Side-chain swaps in a nanobody against a RelE/ParE family toxin

The target is a type II toxin-antitoxin system RelE/ParE family toxin from Prevotellaceae: MVKILLLTPFKEVYRDIATYTLNEYGKTTLRKFTEEFTNITRRLADYPTSSPEEPLLKKLSHRYRSIIFRKNFKIIYRYEETSKVILLVDIWDMRMSTQNLMKKFKKKDCNK

The starting binder is a nanobody, numbered sequentially along its chain: QVQLVESGGGMVQPGGSLRLSCAASGFQFELFDMSWVRRAPGKGPEWVSSIDFLGNETLYADSVKGRFTISRDNAKNTLYLQMNSLKPEDTALYYCAKVFLRGGILYIDWGQGTQVTVSS

All structures and changes in binding described here are computational predictions, not laboratory measurements.

Variant 1. F32Q+G103K is predicted to bind more weakly than the starting design, which remains the current lead. In the lead, F32 of CDR1 rests against target R15, and the backbone of G103 in CDR3 hydrogen-bonds to target E12. The variant cannot be placed reliably on the toxin. Losing an aromatic face beside arginine or losing glycine's flexibility could each be responsible.

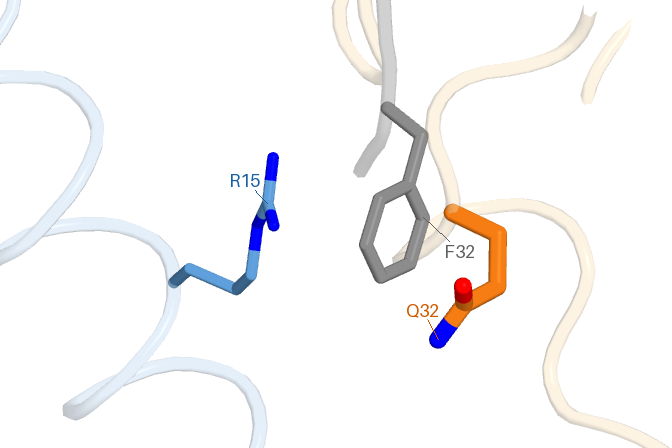
The F32Q swap beside target R15, with the old side chain in gray, the new one in orange and the target in blue. In every panel, a dashed line is a polar contact in that particular model; only those that persist from model to model count as bonds in the text.

Variant 2. With D33P+G103L, predicted affinity decreases. The lead's D33, in CDR1, forms a salt bridge with K11 on a target helix. Proline cannot supply that charge, and leucine may restrict the CDR3 backbone where it meets target E12. No dependable complex emerges, so both explanations are inferences.

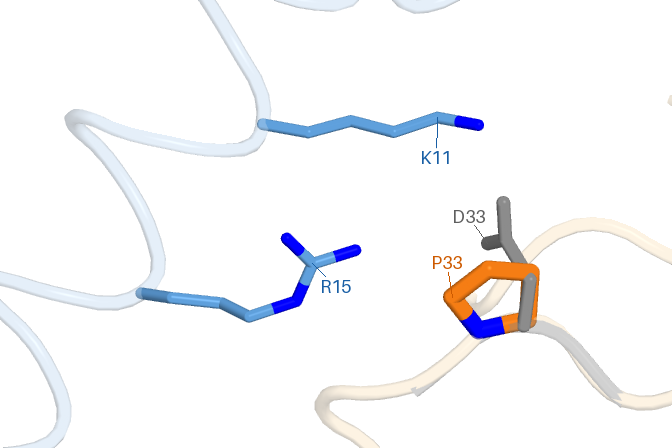
D33P near target K11 and R15, with the variant laid onto the lead's pose.

Variant 3. F32Y+R102I weakens the modelled interaction. Tyrosine retains the ring that meets target R15, whereas isoleucine removes a CDR3 arginine that lies along target E12 and pairs with target D16. The lost charge seems the likelier cost, but the swaps come together and the new binding geometry is uncertain.

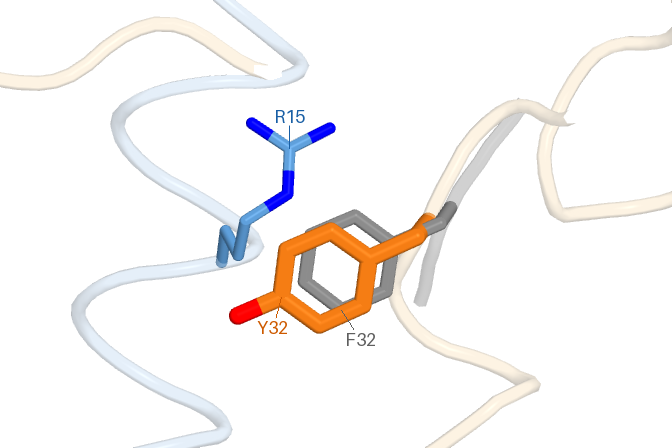
F32Y beside target R15.

Variant 4. Q28F+D33W lowers predicted affinity. In the lead, Q28 of CDR1 touches target L22 and L30, a nonpolar patch that might accept phenylalanine. Tryptophan, however, replaces the small acidic partner of target K11 with a bulky neutral ring. Without a trustworthy placement, neither swap can be judged separately.

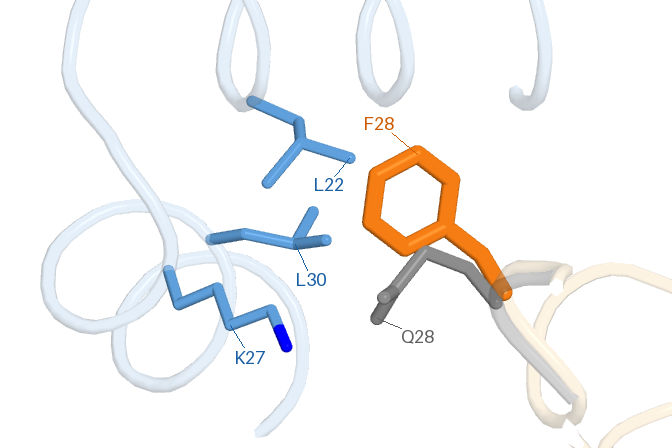
Q28F near target L22, K27 and L30, superimposed on the lead's pose.

Variant 5. N56S is predicted to bind far more tightly and becomes the current lead. This CDR2 asparagine only grazes I4, on a target strand, while serine fits against I4 and hydrogen-bonds to its backbone. Binder L54 also gains contact with target I4 and loses target F37. The shorter side chain plausibly puts its hydroxyl at a good distance from the strand's backbone.

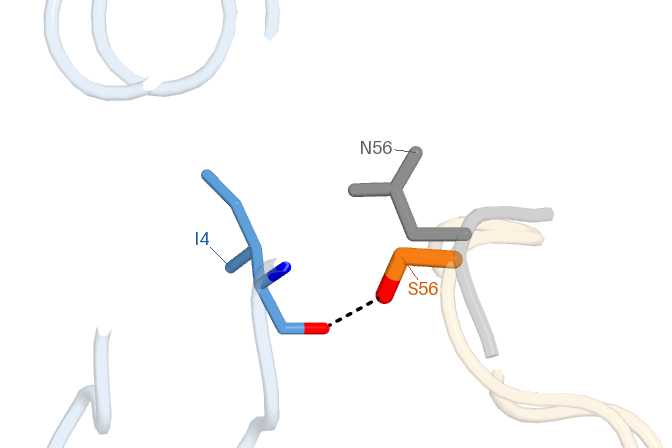
N56S beside target I4.

Variant 6. F32W+D33Q makes the modelled interaction much weaker. Tryptophan enlarges the ring beside target R15, and glutamine removes the charge that pairs with target K11. The new contacts cannot be read with confidence. Every replacement of binder D33 so far accompanies a loss, which suggests that its salt bridge matters, although each comes with a second swap.

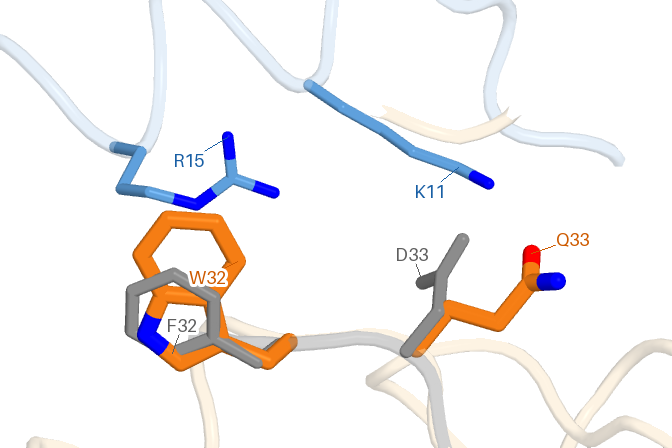
F32W+D33Q near target K11 and R15, overlaid on the lead's pose.

Variant 7. For S56Y+E57R, predicted affinity decreases. Tyrosine still touches target I4 but trades the backbone hydrogen bond for one to target T41, and arginine keeps glutamate's contact with target L5. Binder L54 leaves target I4 and T41 for F37, while binder G103 loses its bond to target E12. A new hydrogen bond apparently does not repay these disturbances, and arginine may also sit poorly near target K3.

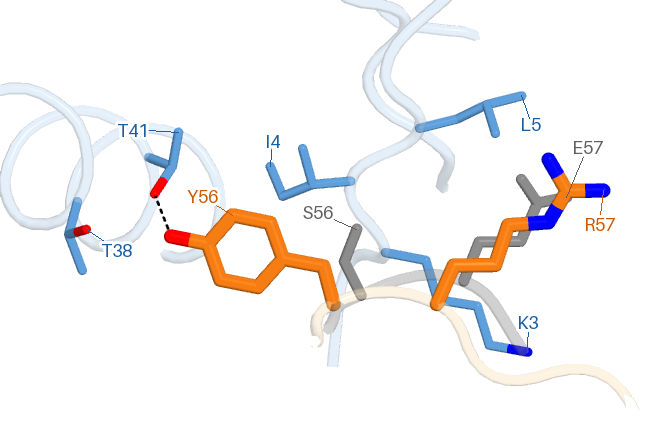
S56Y+E57R with target K3, I4, L5, T38 and T41.

Variant 8. L54Y+R102S is predicted to bind much more weakly. The lead's L54, in CDR2, nestles between target I4 and L6 on the strand and T41 on a helix, where tyrosine may be too large. Serine meanwhile gives up the salt bridge to target D16. The prediction settles on no clear arrangement that would distinguish these costs.

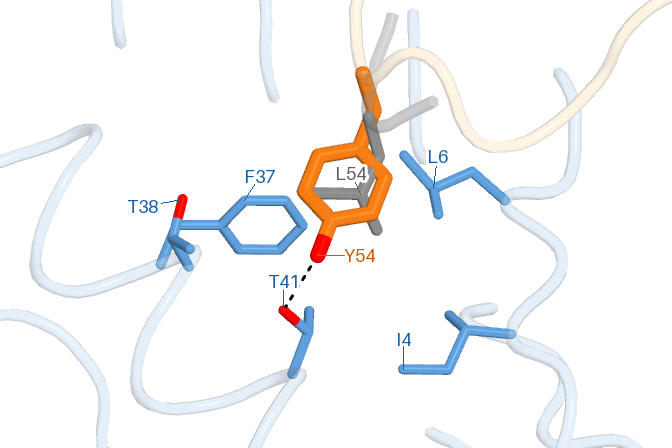
L54Y among target I4, L6, F37, T38 and T41.

Variant 9. E57D leaves predicted affinity about the same, and the current lead stays. The shorter CDR2 acid keeps its contact with target L5 and adds a salt bridge to target K3, but binder S56 loses its packing against target I4. The effects may cancel, or the ion pair may be worth little in competition with water.

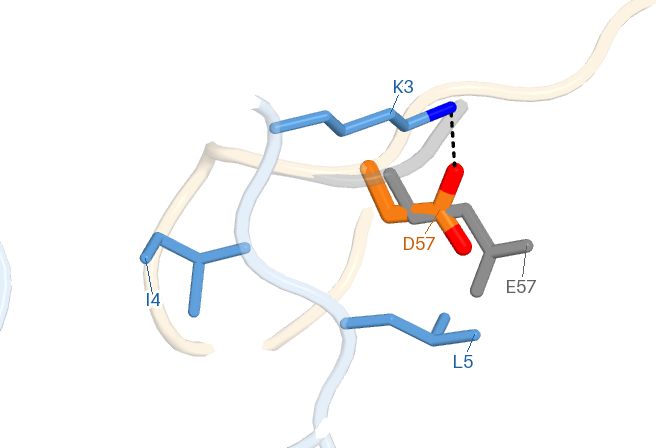
E57D beside target K3, I4 and L5.

Variant 10. F53D sharply reduces predicted affinity. In the lead, this CDR2 phenylalanine lies against target L6, K11 and Y14. Aspartate could in principle pair with the lysine, yet no credible complex results. The site appears to need nonpolar bulk against the leucine, the tyrosine ring and the lysine's hydrocarbon stem.

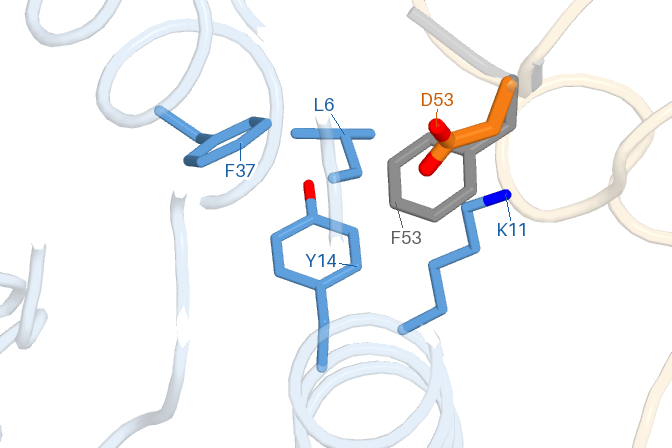
F53D among target L6, K11, Y14 and F37, laid onto the lead's pose.

Variant 11. With S56T, the modelled interaction gets much weaker. Threonine preserves the hydrogen bond to the backbone of target I4 but no longer fits snugly against that residue. Binder L54 exchanges target I4 for F37, binder L31 loses packing with target R15, and binder G103 loses its bond to target E12. The extra methyl group may nudge the whole nanobody, which would explain losses in all three loops.

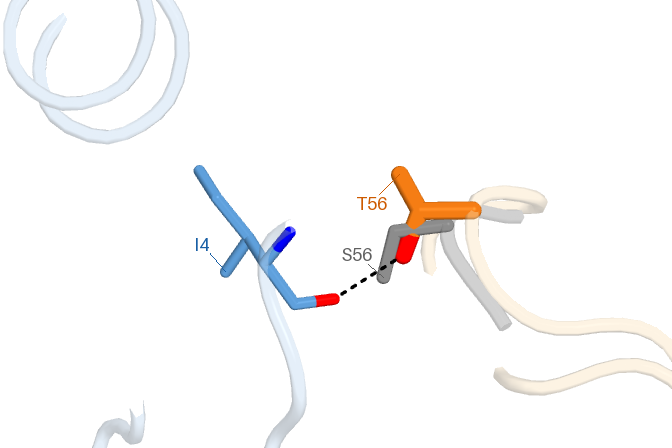
S56T beside target I4.

Variant 12. L31F+D52Y brings a large fall in predicted affinity. The lead's L31, in CDR1, sits against target Y14, R15 and A18, with its backbone hydrogen-bonded to R15. Its D52, in CDR2, just brushes target I4, L6 and K11. The variant has no reliable docked position, perhaps because one or both rings crowd the interface.

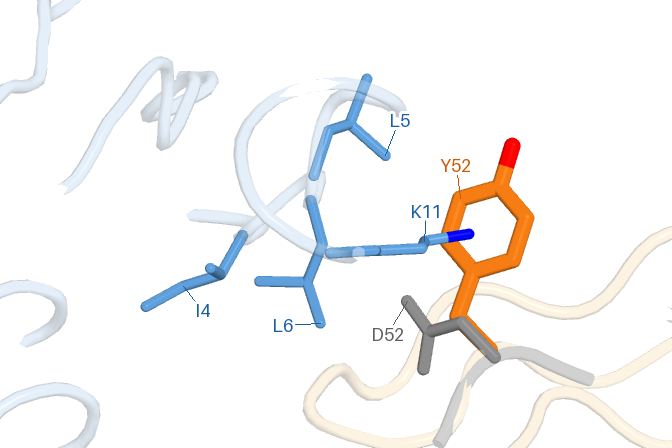
D52Y near target I4, L5, L6 and K11, superimposed on the lead's pose.

Variant 13. F53L+F100D is predicted to bind far more weakly. Leucine offers a smaller nonpolar group to target L6, K11 and Y14, while aspartate replaces the CDR3 ring that leans on target R15. The second swap is chemically the more drastic, but the bound geometry is unresolved and this pair alone cannot assign the blame.

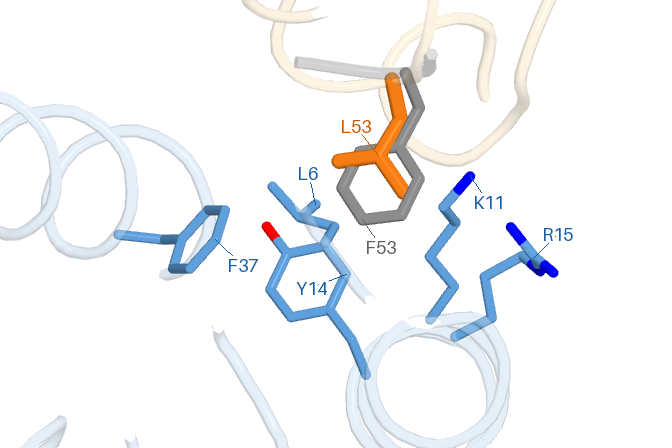
F53L with target L6, K11, Y14, R15 and F37.

Variant 14. F53H greatly weakens the modelled interaction. Histidine keeps a flat ring where phenylalanine meets target L6, K11 and Y14, but yields no convincing complex. Its polar nitrogens probably suit this patch poorly, so aromatic character alone seems insufficient.

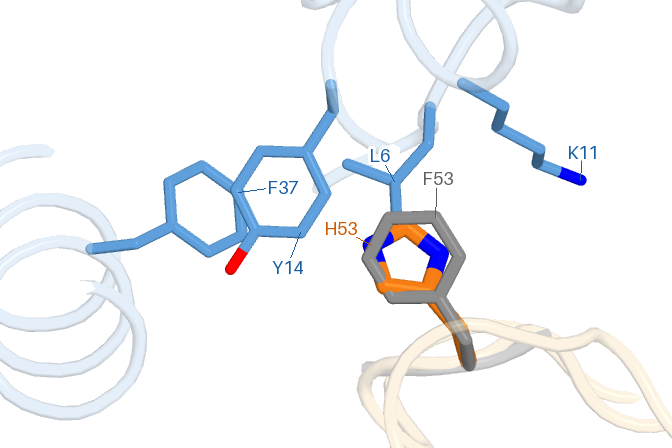
F53H among target L6, K11, Y14 and F37, overlaid on the lead's pose.

Variant 15. E30L+E57D decreases predicted affinity. The CDR1 glutamate only skims target L30 and T34, and leucine makes firmer contact with T34. Binder D57 again pairs with target K3 and touches L5. However, binder Q28 loses target L30, and binder L54 and S56 lose their packing against target I4. Since E57D alone is about neutral, E30L is the likely cause.

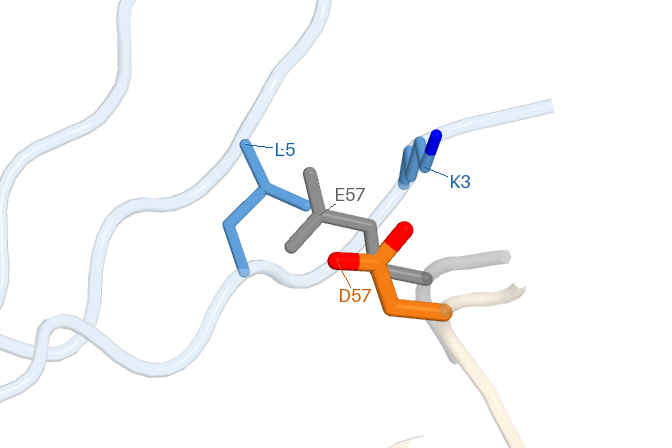
E57D beside target K3 and L5.

Variant 16. With E30D+L54S, predicted binding is much weaker. The first swap shortens an acid at the fringe of target L30 and T34, while the second strips nonpolar surface from beside target I4, L6 and T41. Losing the leucine probably matters more, though the swap is not isolated and the variant's placement is uncertain.

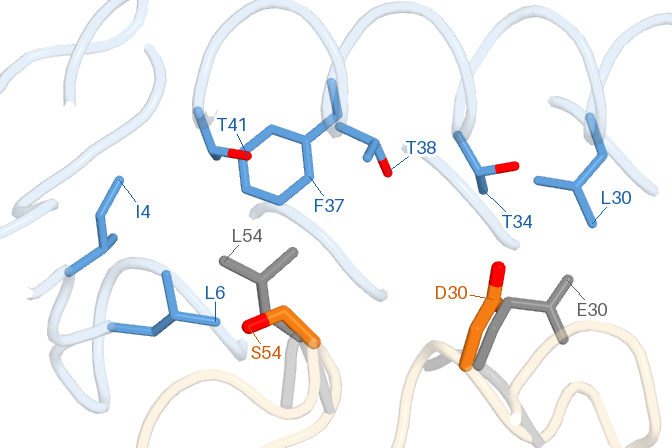
E30D+L54S near target I4, L6, L30, T34, F37 and T41, laid onto the lead's pose.

Variant 17. With F53L+L101T, predicted affinity increases, and both swaps join N56S in the current lead. Leucine keeps phenylalanine's contacts with target L6, K11 and Y14. In CDR3, L101 lies against target T8, whereas T101 makes a backbone hydrogen bond to target R15. Binder F100 eases away from that arginine, binder L54 gains target F37, and binder L54 and S56 lose packing with target I4. Neither swap can claim the gain alone, but leucine's acceptance here points to F100D as the main liability in variant 13.

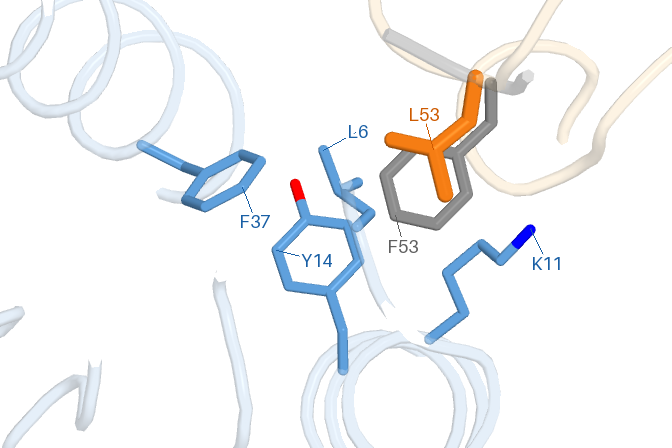
F53L among target L6, K11, Y14 and F37.

Variant 18. D52I+F100E makes the modelled interaction far weaker. Binder position 52 stays marginal, now glancing off target K11 instead of I4 and L6. Glutamate turns a faint contact with target R15 into a salt bridge, but binder R102 now lies close to that same positive charge. Binder L54 slides from target L6 and T41 to Y14 and T34, and binder Q28 loses target L30. Repulsion and displaced packing plausibly outweigh the new ion pair.

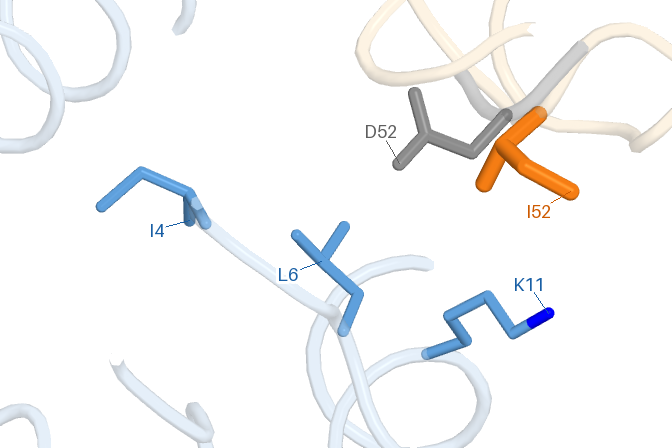
D52I near target I4, L6 and K11.

Variant 19. E57D+L106K is predicted to bind more tightly and becomes the current lead. Aspartate touches target L5 as glutamate does, this time without a bridge to target K3. Position 106 in CDR3 has no lasting target contact before or after. The gains lie elsewhere: binder F100 settles against target R15, while binder R102 and the G103 backbone engage target E12. Lysine may influence the loop's shape indirectly, but the contacts of the swapped residues do not explain the result.

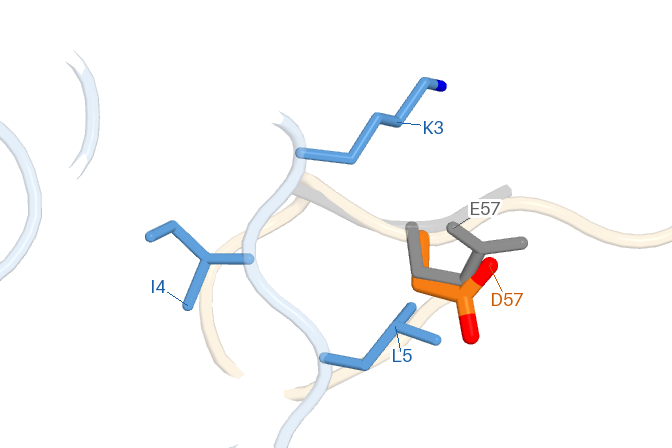
E57D beside target K3, I4 and L5.

The best design overall is variant 19, which carries F53L+N56S+E57D+L101T+L106K. It is predicted to bind far more tightly than the start, with moderate confidence in the modelled interface. Its sequence is: QVQLVESGGGMVQPGGSLRLSCAASGFQFELFDMSWVRRAPGKGPEWVSSIDLLGSDTLYADSVKGRFTISRDNAKNTLYLQMNSLKPEDTALYYCAKVFTRGGIKYIDWGQGTQVTVSS

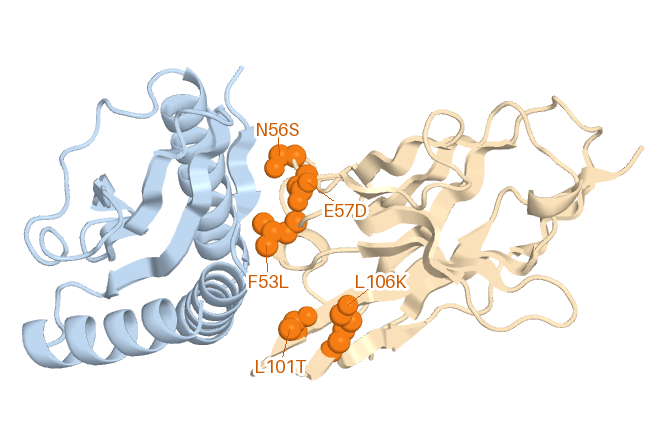
The whole final complex, with the target in pale blue, the binder in pale orange and the side chains that differ from the start as orange spheres.

Along the target's strand and its neighboring helices, the predictions favor a closely fitting CDR2. Serine at binder position 56, bonded to the backbone of target I4, is the only swap shown to give a gain by itself. Asparagine and even threonine fare much worse. Binder position 53 wants a nonpolar side chain, leucine or phenylalanine, against target L6, K11 and Y14, and position 54 suits leucine against target L6, F37 and T41. Either acid serves at binder position 57.

Along the target helix that carries K11 to L22, the predictions favor keeping the charge pairs of binder D33 with target K11 and binder R102 with target D16. Target R15 is surrounded by binder L31, F32 and F100, with backbone hydrogen bonds from L31 and T101. Binder G103 offers its backbone to target E12, and binder Q28 covers target L22 and L30. These preferences, like that for lysine at binder position 106, rest on paired swaps and are less certain.

The predictions disfavor polar residues at binder positions 53 and 54, acids at 100, and bulkier side chains where the fit is already close. An added salt bridge or hydrogen bond brings no predicted gain in several variants that also lose existing contacts, so each swap is best judged by its effect on all three loops.